Design review of a nanobody against an Actinoplanes utahensis carrier domain-containing protein

The starting design is a nanobody that lays its three CDR loops against a largely helical surface of the target, a carrier domain-containing protein from Actinoplanes utahensis.

Target sequence: MGMGEAQPTEEAVLAMWAGILPHSPGPGVDFFDAGGQSLHLVQFLQQVYQRYRVDLEVTELFAEEFTARRAAAVIARAMEADAEVDDLADRLADLPEEEVMALLSDQTVEG

Starting design: QVQLVESGGGLVQAGGSLRLSCAASGFTLSRSLTAWYRQAPGKEREWVAAIKGSDGSTKYADSVKGRFTISRDNAKNTVYLQMNSLKPEDTAVYYCYVVRYGSYWGQGTQVTVSA

Co-folded model of the target and the binder:
Amino acid sequence: MGMGEAQPTEEAVLAMWAGILPHSPGPGVDFFDAGGQSLHLVQFLQQVYQRYRVDLEVTELFAEEFTARRAAAVIARAMEADAEVDDLADRLADLPEEEVMALLSDQTVEG
Amino acid sequence: QVQLVESGGGLVQAGGSLRLSCAASGFTLSRSLTAWYRQAPGKEREWVAAIKGSDGSTKYADSVKGRFTISRDNAKNTVYLQMNSLKPEDTAVYYCYVVRYGSYWGQGTQVTVSA
Repeated sequence: MGMGEAQPTEEAVLAMWAGILPHSPGPGVDFFDAGGQSLHLVQFLQQVYQRYRVDLEVTELFAEEFTARRAAAVIARAMEADAEVDDLADRLADLPEEEVMALLSDQTVEG
Repeated sequence: QVQLVESGGGLVQAGGSLRLSCAASGFTLSRSLTAWYRQAPGKEREWVAAIKGSDGSTKYADSVKGRFTISRDNAKNTVYLQMNSLKPEDTAVYYCYVVRYGSYWGQGTQVTVSA
């Protein structure tokens, strides 16, 4: 859904930050080093939801430097994970019970 | 660290009810596919029900339709399986299974339905 619309690129994130932060950060600058504060983070997360329909894991965002490139990658990963869940859910609807068991049992627990 | 904790299993007489819970920590279920599986002694693990956290849509195995209800509480990061009109053939270890960024199994909770 929405295929071919805006993709989460570094450029797209920088454009969002330019509208949120008091000064446009350069490429590679961490959100907080560029003057970002809690209010700006909330605004960013709201814009991400509105545009891409994903809720970001805040712990993932803060695991490394919070640059526009890294934020774009986190958004893309969240969109891909949602798509994989949707695809699996759709395939479960169309499969016999035995085939659903085989499909799901091939997946392993990872830490 | 991702953890799934099942609870709510136990011993119940036929015709009775139990509610199983699967609580997650380390990630959120609101964007995940969550399913319940069960494994009876001497049998293969079988799918029971699934719920998509994002929109609440559900699916059920034919053997449990009308008796079991899967639901979620995204605020508590928990998925439930309400089991009504239990039969001895529902006796099994019930496992929570979650898909998002990989897949995860819980340790299981025993449900025993006596005649």

Residues are numbered sequentially along each chain, not by an antibody scheme. All structures and outcomes here are computed, and none has been confirmed by experiment.

In CDR1, Thr28 hydrogen bonds to target Glu57, Arg31 forms a salt bridge with target Asp82, and Leu33 rests on target Leu88, Ala89 and Leu92. Lys52 in CDR2 touches target Val85 and pairs with target Asp86. In CDR3, Tyr97 meets target Leu104, Val99 meets target Leu88, and Tyr104 meets target Glu110. The binder's Arg100 and Tyr101 both lie on target Ala81, the former also pairing with Asp82 and the latter touching Arg77. Each round changes the parent sequence, meaning the best design so far, and is compared with it.

Round 1 makes R31L and S32N in CDR1, where Arg31 pairs with target Asp82 and Ser32 only grazes target Val85. The changes yield a binder predicted to grip the target far less firmly than the parent sequence. No reliable pose emerges. Losing a positive charge beside an aspartate is a plausible cause, but this round cannot separate the two changes.

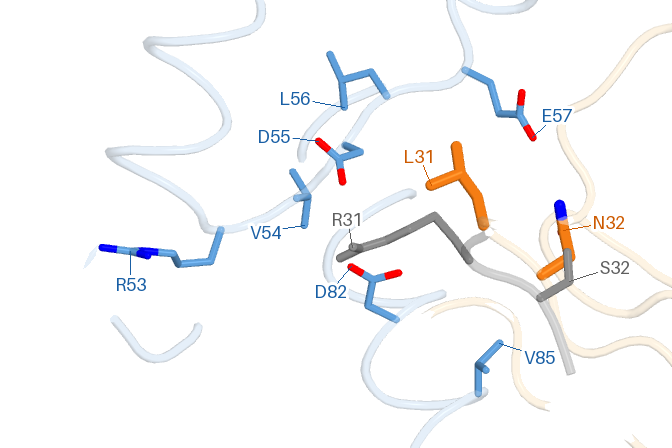
R31L and S32N near target Asp55, Glu57, Asp82 and Val85, with old side chains in gray, new ones in orange and target residues in blue. Each close-up shows one of several predicted models, with close polar atoms joined by dashes; a bond that most other predictions lack is treated as absent in the text.

Round 2 combines T28R and L33Y. Thr28 hydrogen bonds to target Glu57, and Leu33 sits on target Leu88, Ala89 and Leu92. The predicted effect is that binding gets much weaker, and the complex has no dependable placement. Tyrosine may be too bulky and polar for that hydrophobic patch, though the new arginine could also be responsible.

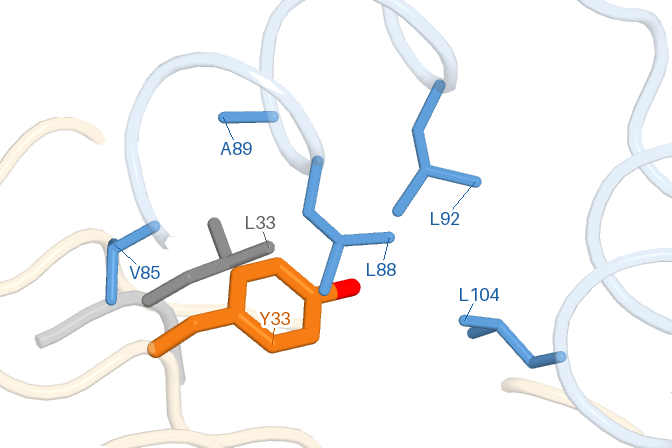
L33Y beside target Val85, Leu88, Ala89, Leu92 and Leu104.

Round 3 brings V99Y and S103A to CDR3. Val99 touches target Leu88, while Ser103 hardly reaches target Glu110. When these are introduced into the parent sequence, predicted binding improves, and both are carried forward.

The pose shifts. Tyr99 spreads across target Glu84, Val85, Leu88 and Gln107 and hydrogen bonds to Glu84. Ala103 rests on target Gln107 and makes backbone hydrogen bonds with Gln107 and Val109. Framework Trp47 and Asp62 now reach target Glu97, while the binder's Leu33 leaves target Ala89. The ring probably fills space that valine leaves open, but the gain belongs to the pair.

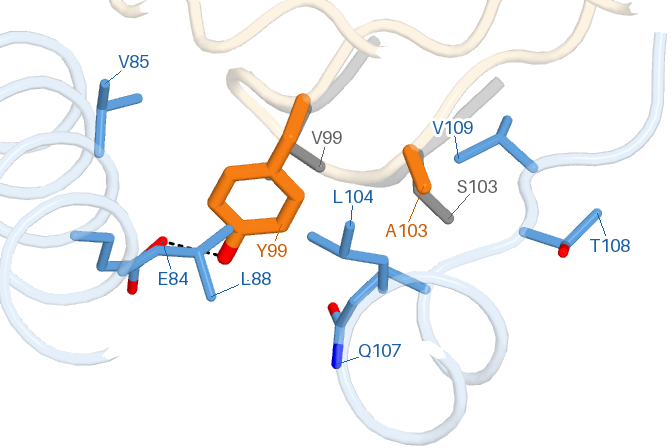
V99Y and S103A with target Glu84, Val85, Leu88, Gln107 and Val109.

Round 4 tries Y99S and Y104S. Tyr99 covers target Glu84, Val85, Leu88 and Gln107, and Tyr104 now leans on target Val109. The predicted affinity trails that of the parent sequence by a wide margin, with no trustworthy pose. Serine keeps a hydroxyl but lacks the ring, so lost packing at either or both sites is the likely explanation.

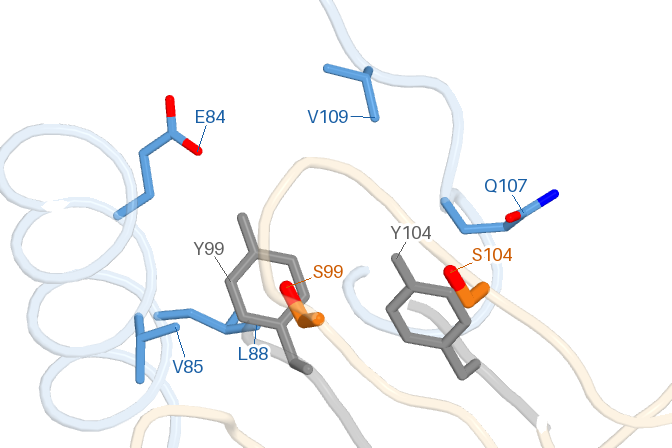
Y99S and Y104S with target Glu84, Val85, Leu88, Gln107 and Val109.

In round 5, two changes are made to the binder: L33F and Y101G. Leu33 contacts target Leu88 and Leu92, and Tyr101 lies along target Arg77, Ala78 and Ala81. The computed outcome for binding is a steep decline, and the binder finds no convincing position. Phenylalanine may crowd its site, while glycine removes a packing surface and could loosen CDR3.

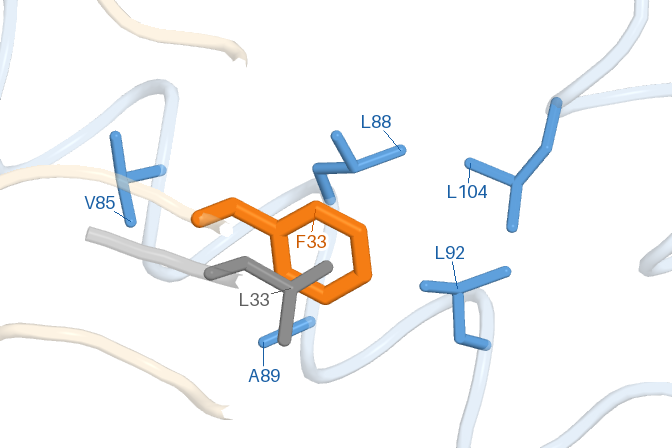
L33F among target Val85, Leu88, Ala89, Leu92 and Leu104.

Round 6 takes L33F alone, replacing the leucine that sits on target Leu88 and Leu92. This yields a binder expected to hold the target less firmly than the parent sequence. Phe33 keeps those contacts and adds target Leu104, but the binder's Tyr99 loses its packing against target Glu84 and Val85, and framework Glu46 comes near the like charge of target Glu97. The larger ring seems to gain its extra contact at a neighbor's expense. The loss is milder than in round 5, suggesting that Y101G added to the damage there.

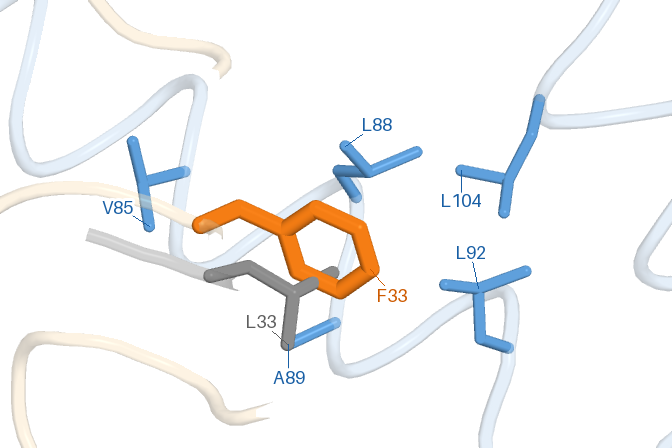
L33F as a single change, with target Val85, Leu88, Ala89, Leu92 and Leu104.

Round 7 makes R100K. Arg100 lies against target Ala81 and Val85 and forms a salt bridge with Asp82. The predicted effect is much weaker binding. Lys100 holds no lasting contact with the target, and framework Trp105 loses target Thr108. Charge alone is apparently not enough here. Arginine's longer reach and flat guanidinium group probably let it lie on the helix and engage the aspartate at once.

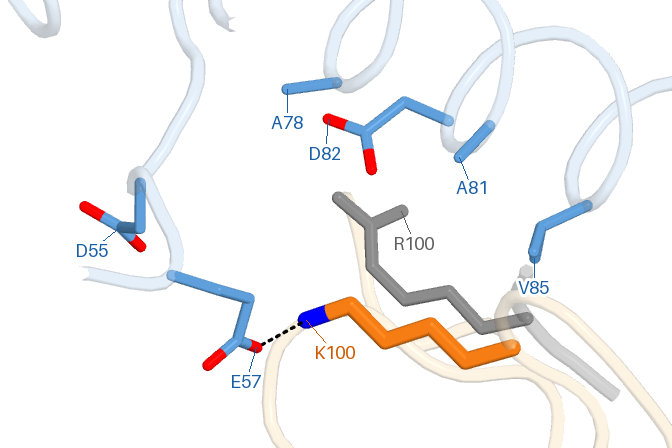
R100K near target Ala78, Ala81, Asp82 and Val85.

Round 8 makes Y101R, replacing the ring that lies along target Arg77, Ala78 and Ala81. With this change in the parent sequence, modelled binding improves, and it is kept.

The pose shifts again. Arg101 still rests on target Arg77 and Ala81 and now forms a salt bridge with target Glu60. That pairing plausibly outweighs both the nearby positive charge of Arg77 and the contacts that the binder's Lys59, Asp62 and Trp105 lose with target Leu92, Glu97 and Thr108, respectively.

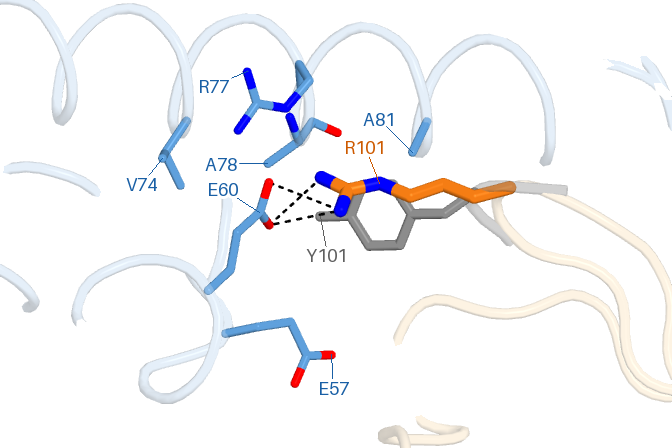
Y101R with target Glu60, Arg77, Ala78 and Ala81.

Round 9 tests Y99F, removing the hydroxyl from a tyrosine that hydrogen bonds to target Glu84 and covers Glu84, Val85, Leu88 and Gln107. The predicted affinity roughly equals that of the parent sequence, which stays as it is. Phe99 keeps the packing on target Glu84, Val85 and Leu88 but gives up the hydrogen bond and the Gln107 contact. Elsewhere, framework Arg45 leaves target Met101, and the binder's Arg101 is no longer close to the charge of target Arg77. The ring appears to matter more than its hydroxyl.

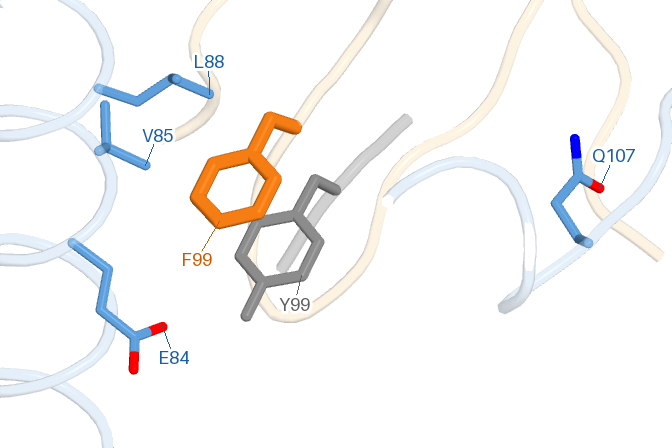
Y99F with target Glu84, Val85, Leu88 and Gln107.

In round 10, the change is R31L. In the current pose, Arg31 forms salt bridges with target Asp55 and Asp82 and hydrogen bonds to the backbone of target Arg53. The computed outcome for binding is a decline. Leu31 merely leans on target Glu57, and a new contact between the binder's Lys52 and target Val85 does not make up the difference. A hydrocarbon side chain offers these acidic groups no partner, which probably contributed in round 1 as well.

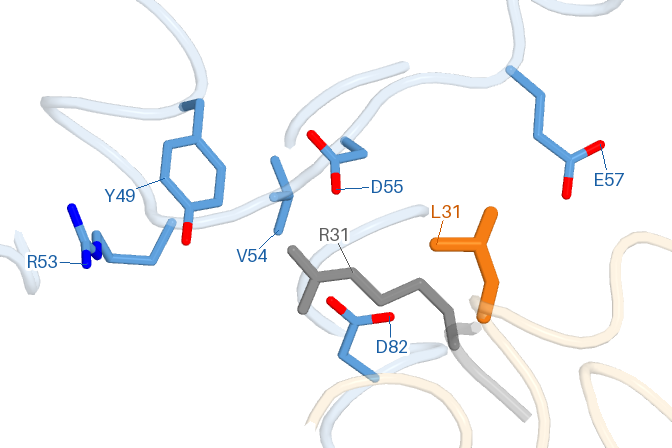
R31L near target Arg53, Asp55, Glu57 and Asp82.

Round 11 tries R31Y on the same arginine, with its links to target Arg53, Asp55 and Asp82. It yields a binder predicted to grip far less firmly than the parent sequence. Tyr31 touches and hydrogen bonds to target Asp55, but the salt bridges and the backbone bond are gone. A neutral hydroxyl seems a poor substitute for the charge. The contacts do not explain why tyrosine fares worse than leucine.

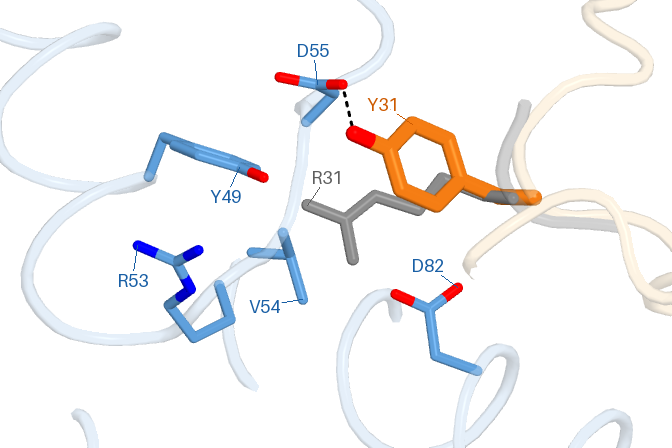
R31Y near target Arg53, Val54, Asp55 and Asp82.

Round 12 makes L33R, where the leucine currently contacts target Leu88, Ala89 and Leu92. The expected effect is that binding weakens sharply, and no credible pose is found. Although the target helix is rich in acidic residues, the face presented to this position is hydrophobic, and burying a charge against it is probably costly.

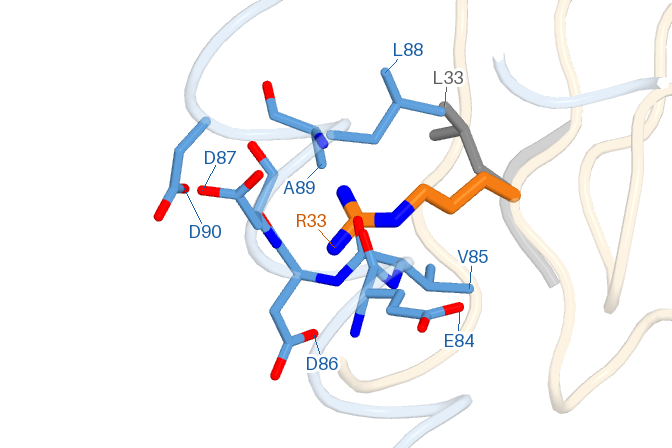
L33R laid onto the earlier design's pose, with target Val85, Asp86, Leu88 and Ala89.

Round 13 pairs R31K with R101G. Arg31 engages target Arg53, Asp55 and Asp82, while Arg101 pairs with target Glu60 and rests on Arg77 and Ala81. When both are introduced, predicted binding declines. Lys31 touches target Asp55, hydrogen bonds to its backbone and forms a salt bridge with Glu57 in place of the aspartates. Gly101 has no sustained contact. Each change gives up existing charge pairing, so either could account for the loss.

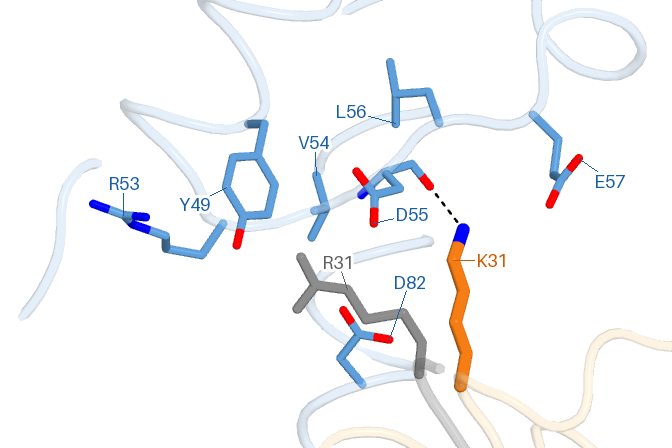
R31K near target Arg53, Asp55, Glu57 and Asp82.

Round 14 combines Y97V and Y99I. Tyr97 rests on target Leu104, and Tyr99 spans target Glu84, Val85, Leu88 and Gln107. The expected affinity falls short of that of the parent sequence. Val97 no longer reliably reaches the target, and Ile99 touches only target Leu88 and Leu104, though the binder's Lys52 picks up target Val85. These smaller, branched side chains probably cover too little surface, but their separate costs are unknown.

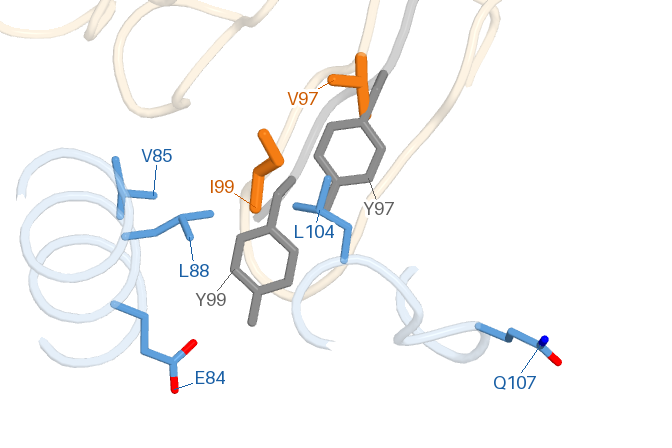
Y97V and Y99I with target Glu84, Val85, Leu88, Leu104 and Gln107.

In round 15, the changes are A50W and Y99F. Ala50 in CDR2 has no regular contact with the target, while Tyr99 covers target Glu84, Val85, Leu88 and Gln107 and hydrogen bonds to Glu84. The computed outcome for binding is an improvement, and both changes enter the parent sequence.

Trp50 lies across target Ala89, Leu92 and Ala93, and Phe99 retains the tyrosine's packing. The binder's Trp47 gains target Val100, its Lys59 hydrogen bonds to the backbone of target Ala93, and its Asp62 regains the backbone hydrogen bond to target Glu97. The binder's Leu33 leaves target Leu88. Since Y99F alone was about neutral in the same parent sequence, the tryptophan probably supplies the gain. The small target alanines plausibly leave room for a broad ring to settle against the helix.

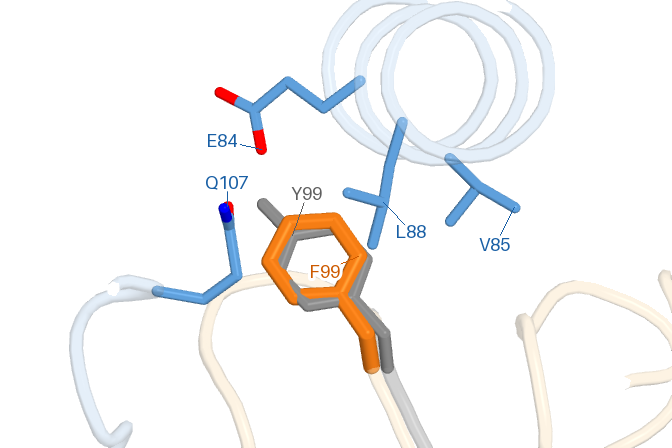
Y99F with target Glu84, Val85, Leu88 and Gln107.

Round 16 makes F99N and G102R. Phe99 covers target Glu84, Val85, Leu88 and Gln107, while Gly102 only brushes target Thr108 and Glu110. The result is a binder modelled to hold the target much less firmly than the parent sequence. Asn99 touches target Leu88 and hydrogen bonds to Gln107, and Arg102 lies against target Glu110 without a salt bridge. The binder's Leu33 trades target Ala89 and Leu92 for Leu88, and its Arg31 loses target Val54. Removing the ring, restricting the loop by replacing glycine, or both may unsettle the interface.

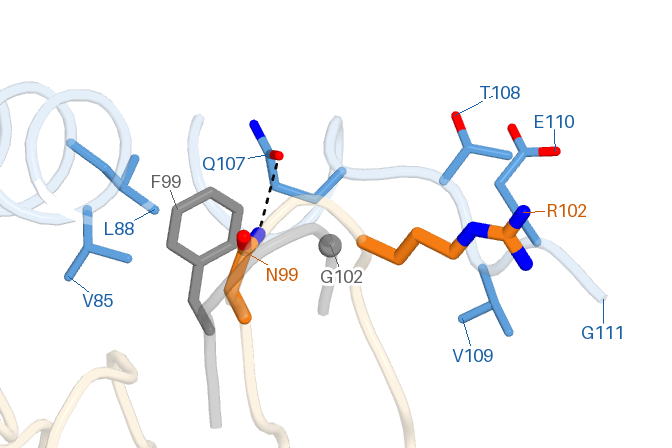
F99N and G102R with target Val85, Leu88, Gln107, Thr108 and Glu110.

Round 17 combines S32N and R101N. Ser32 grazes target Val85, and Arg101 pairs with target Glu60 while resting on Arg77 and Ala81. The predicted effect is weaker binding. Asn32 stays as marginal as the serine, Asn101 only skims target Ala81 and Glu84, and the binder's Arg31 again loses target Val54. The missing salt bridge and packing at position 101 offer a plausible explanation, although neither change is tested alone.

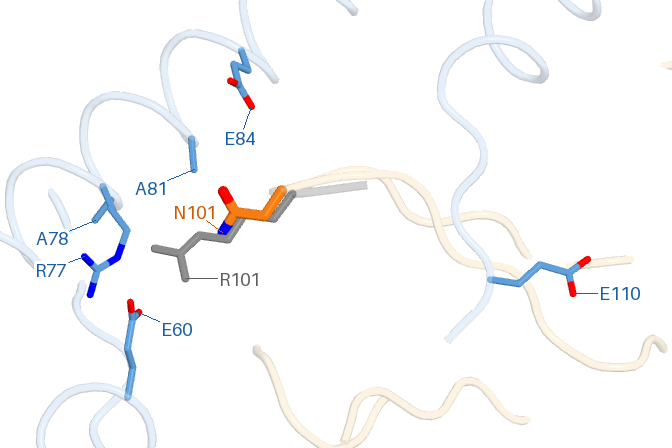
R101N near target Glu60, Arg77, Ala81 and Glu84.

The best design overall comes from round 15. It differs from the start by A50W, V99F, Y101R and S103A, has a confidently modelled interface, and is predicted to bind far better than the starting design.

Final design: QVQLVESGGGLVQAGGSLRLSCAASGFTLSRSLTAWYRQAPGKEREWVAWIKGSDGSTKYADSVKGRFTISRDNAKNTVYLQMNSLKPEDTAVYYCYVFRRGAYWGQGTQVTVSA

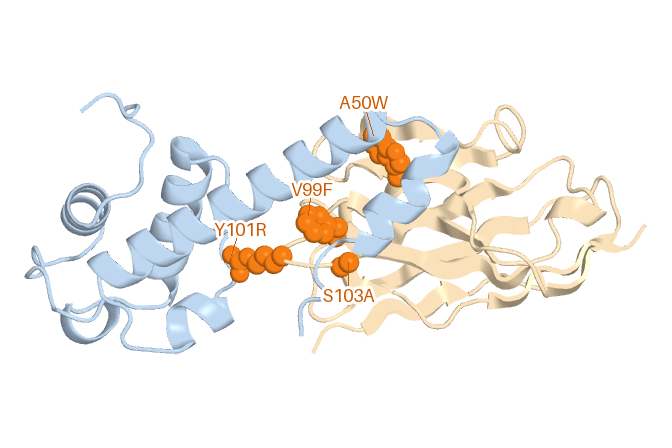
The whole final complex, with the target in pale blue, the binder in pale orange and side chains that differ from the start as orange spheres.

Against this target, the predictions favor a binder that covers the hydrophobic face of the helix around Val85 to Ala93 and places arginines against the acidic residues nearby. Binder Arg31 serves target Asp55 and Asp82, Arg100 serves target Asp82, and Arg101 reaches target Glu60. At position 100, even lysine is a poor substitute.

For packing, the predictions favor tryptophan at binder position 50, over target Ala89, Leu92 and Ala93, and phenylalanine or tyrosine at 99, over target Glu84, Val85 and Leu88. Position 33 does best with leucine. Binder Ala103, whose backbone bonds to target Thr108, and Tyr97 and Tyr104, on target Leu104 and Glu110, belong to the favored design, though their individual worth is untested. Binder Lys52 pairs with target Asp86, and framework Tyr37, Arg45 and Trp47 extend the interface onto target Met101.

The predictions argue against neutral residues at binder position 31, added bulk or charge at 33, and replacing the arginine at 100. With less certainty, because those changes came in pairs, they also argue against short side chains at 101 and against giving up the aromatic rings at 97, 99 and 104.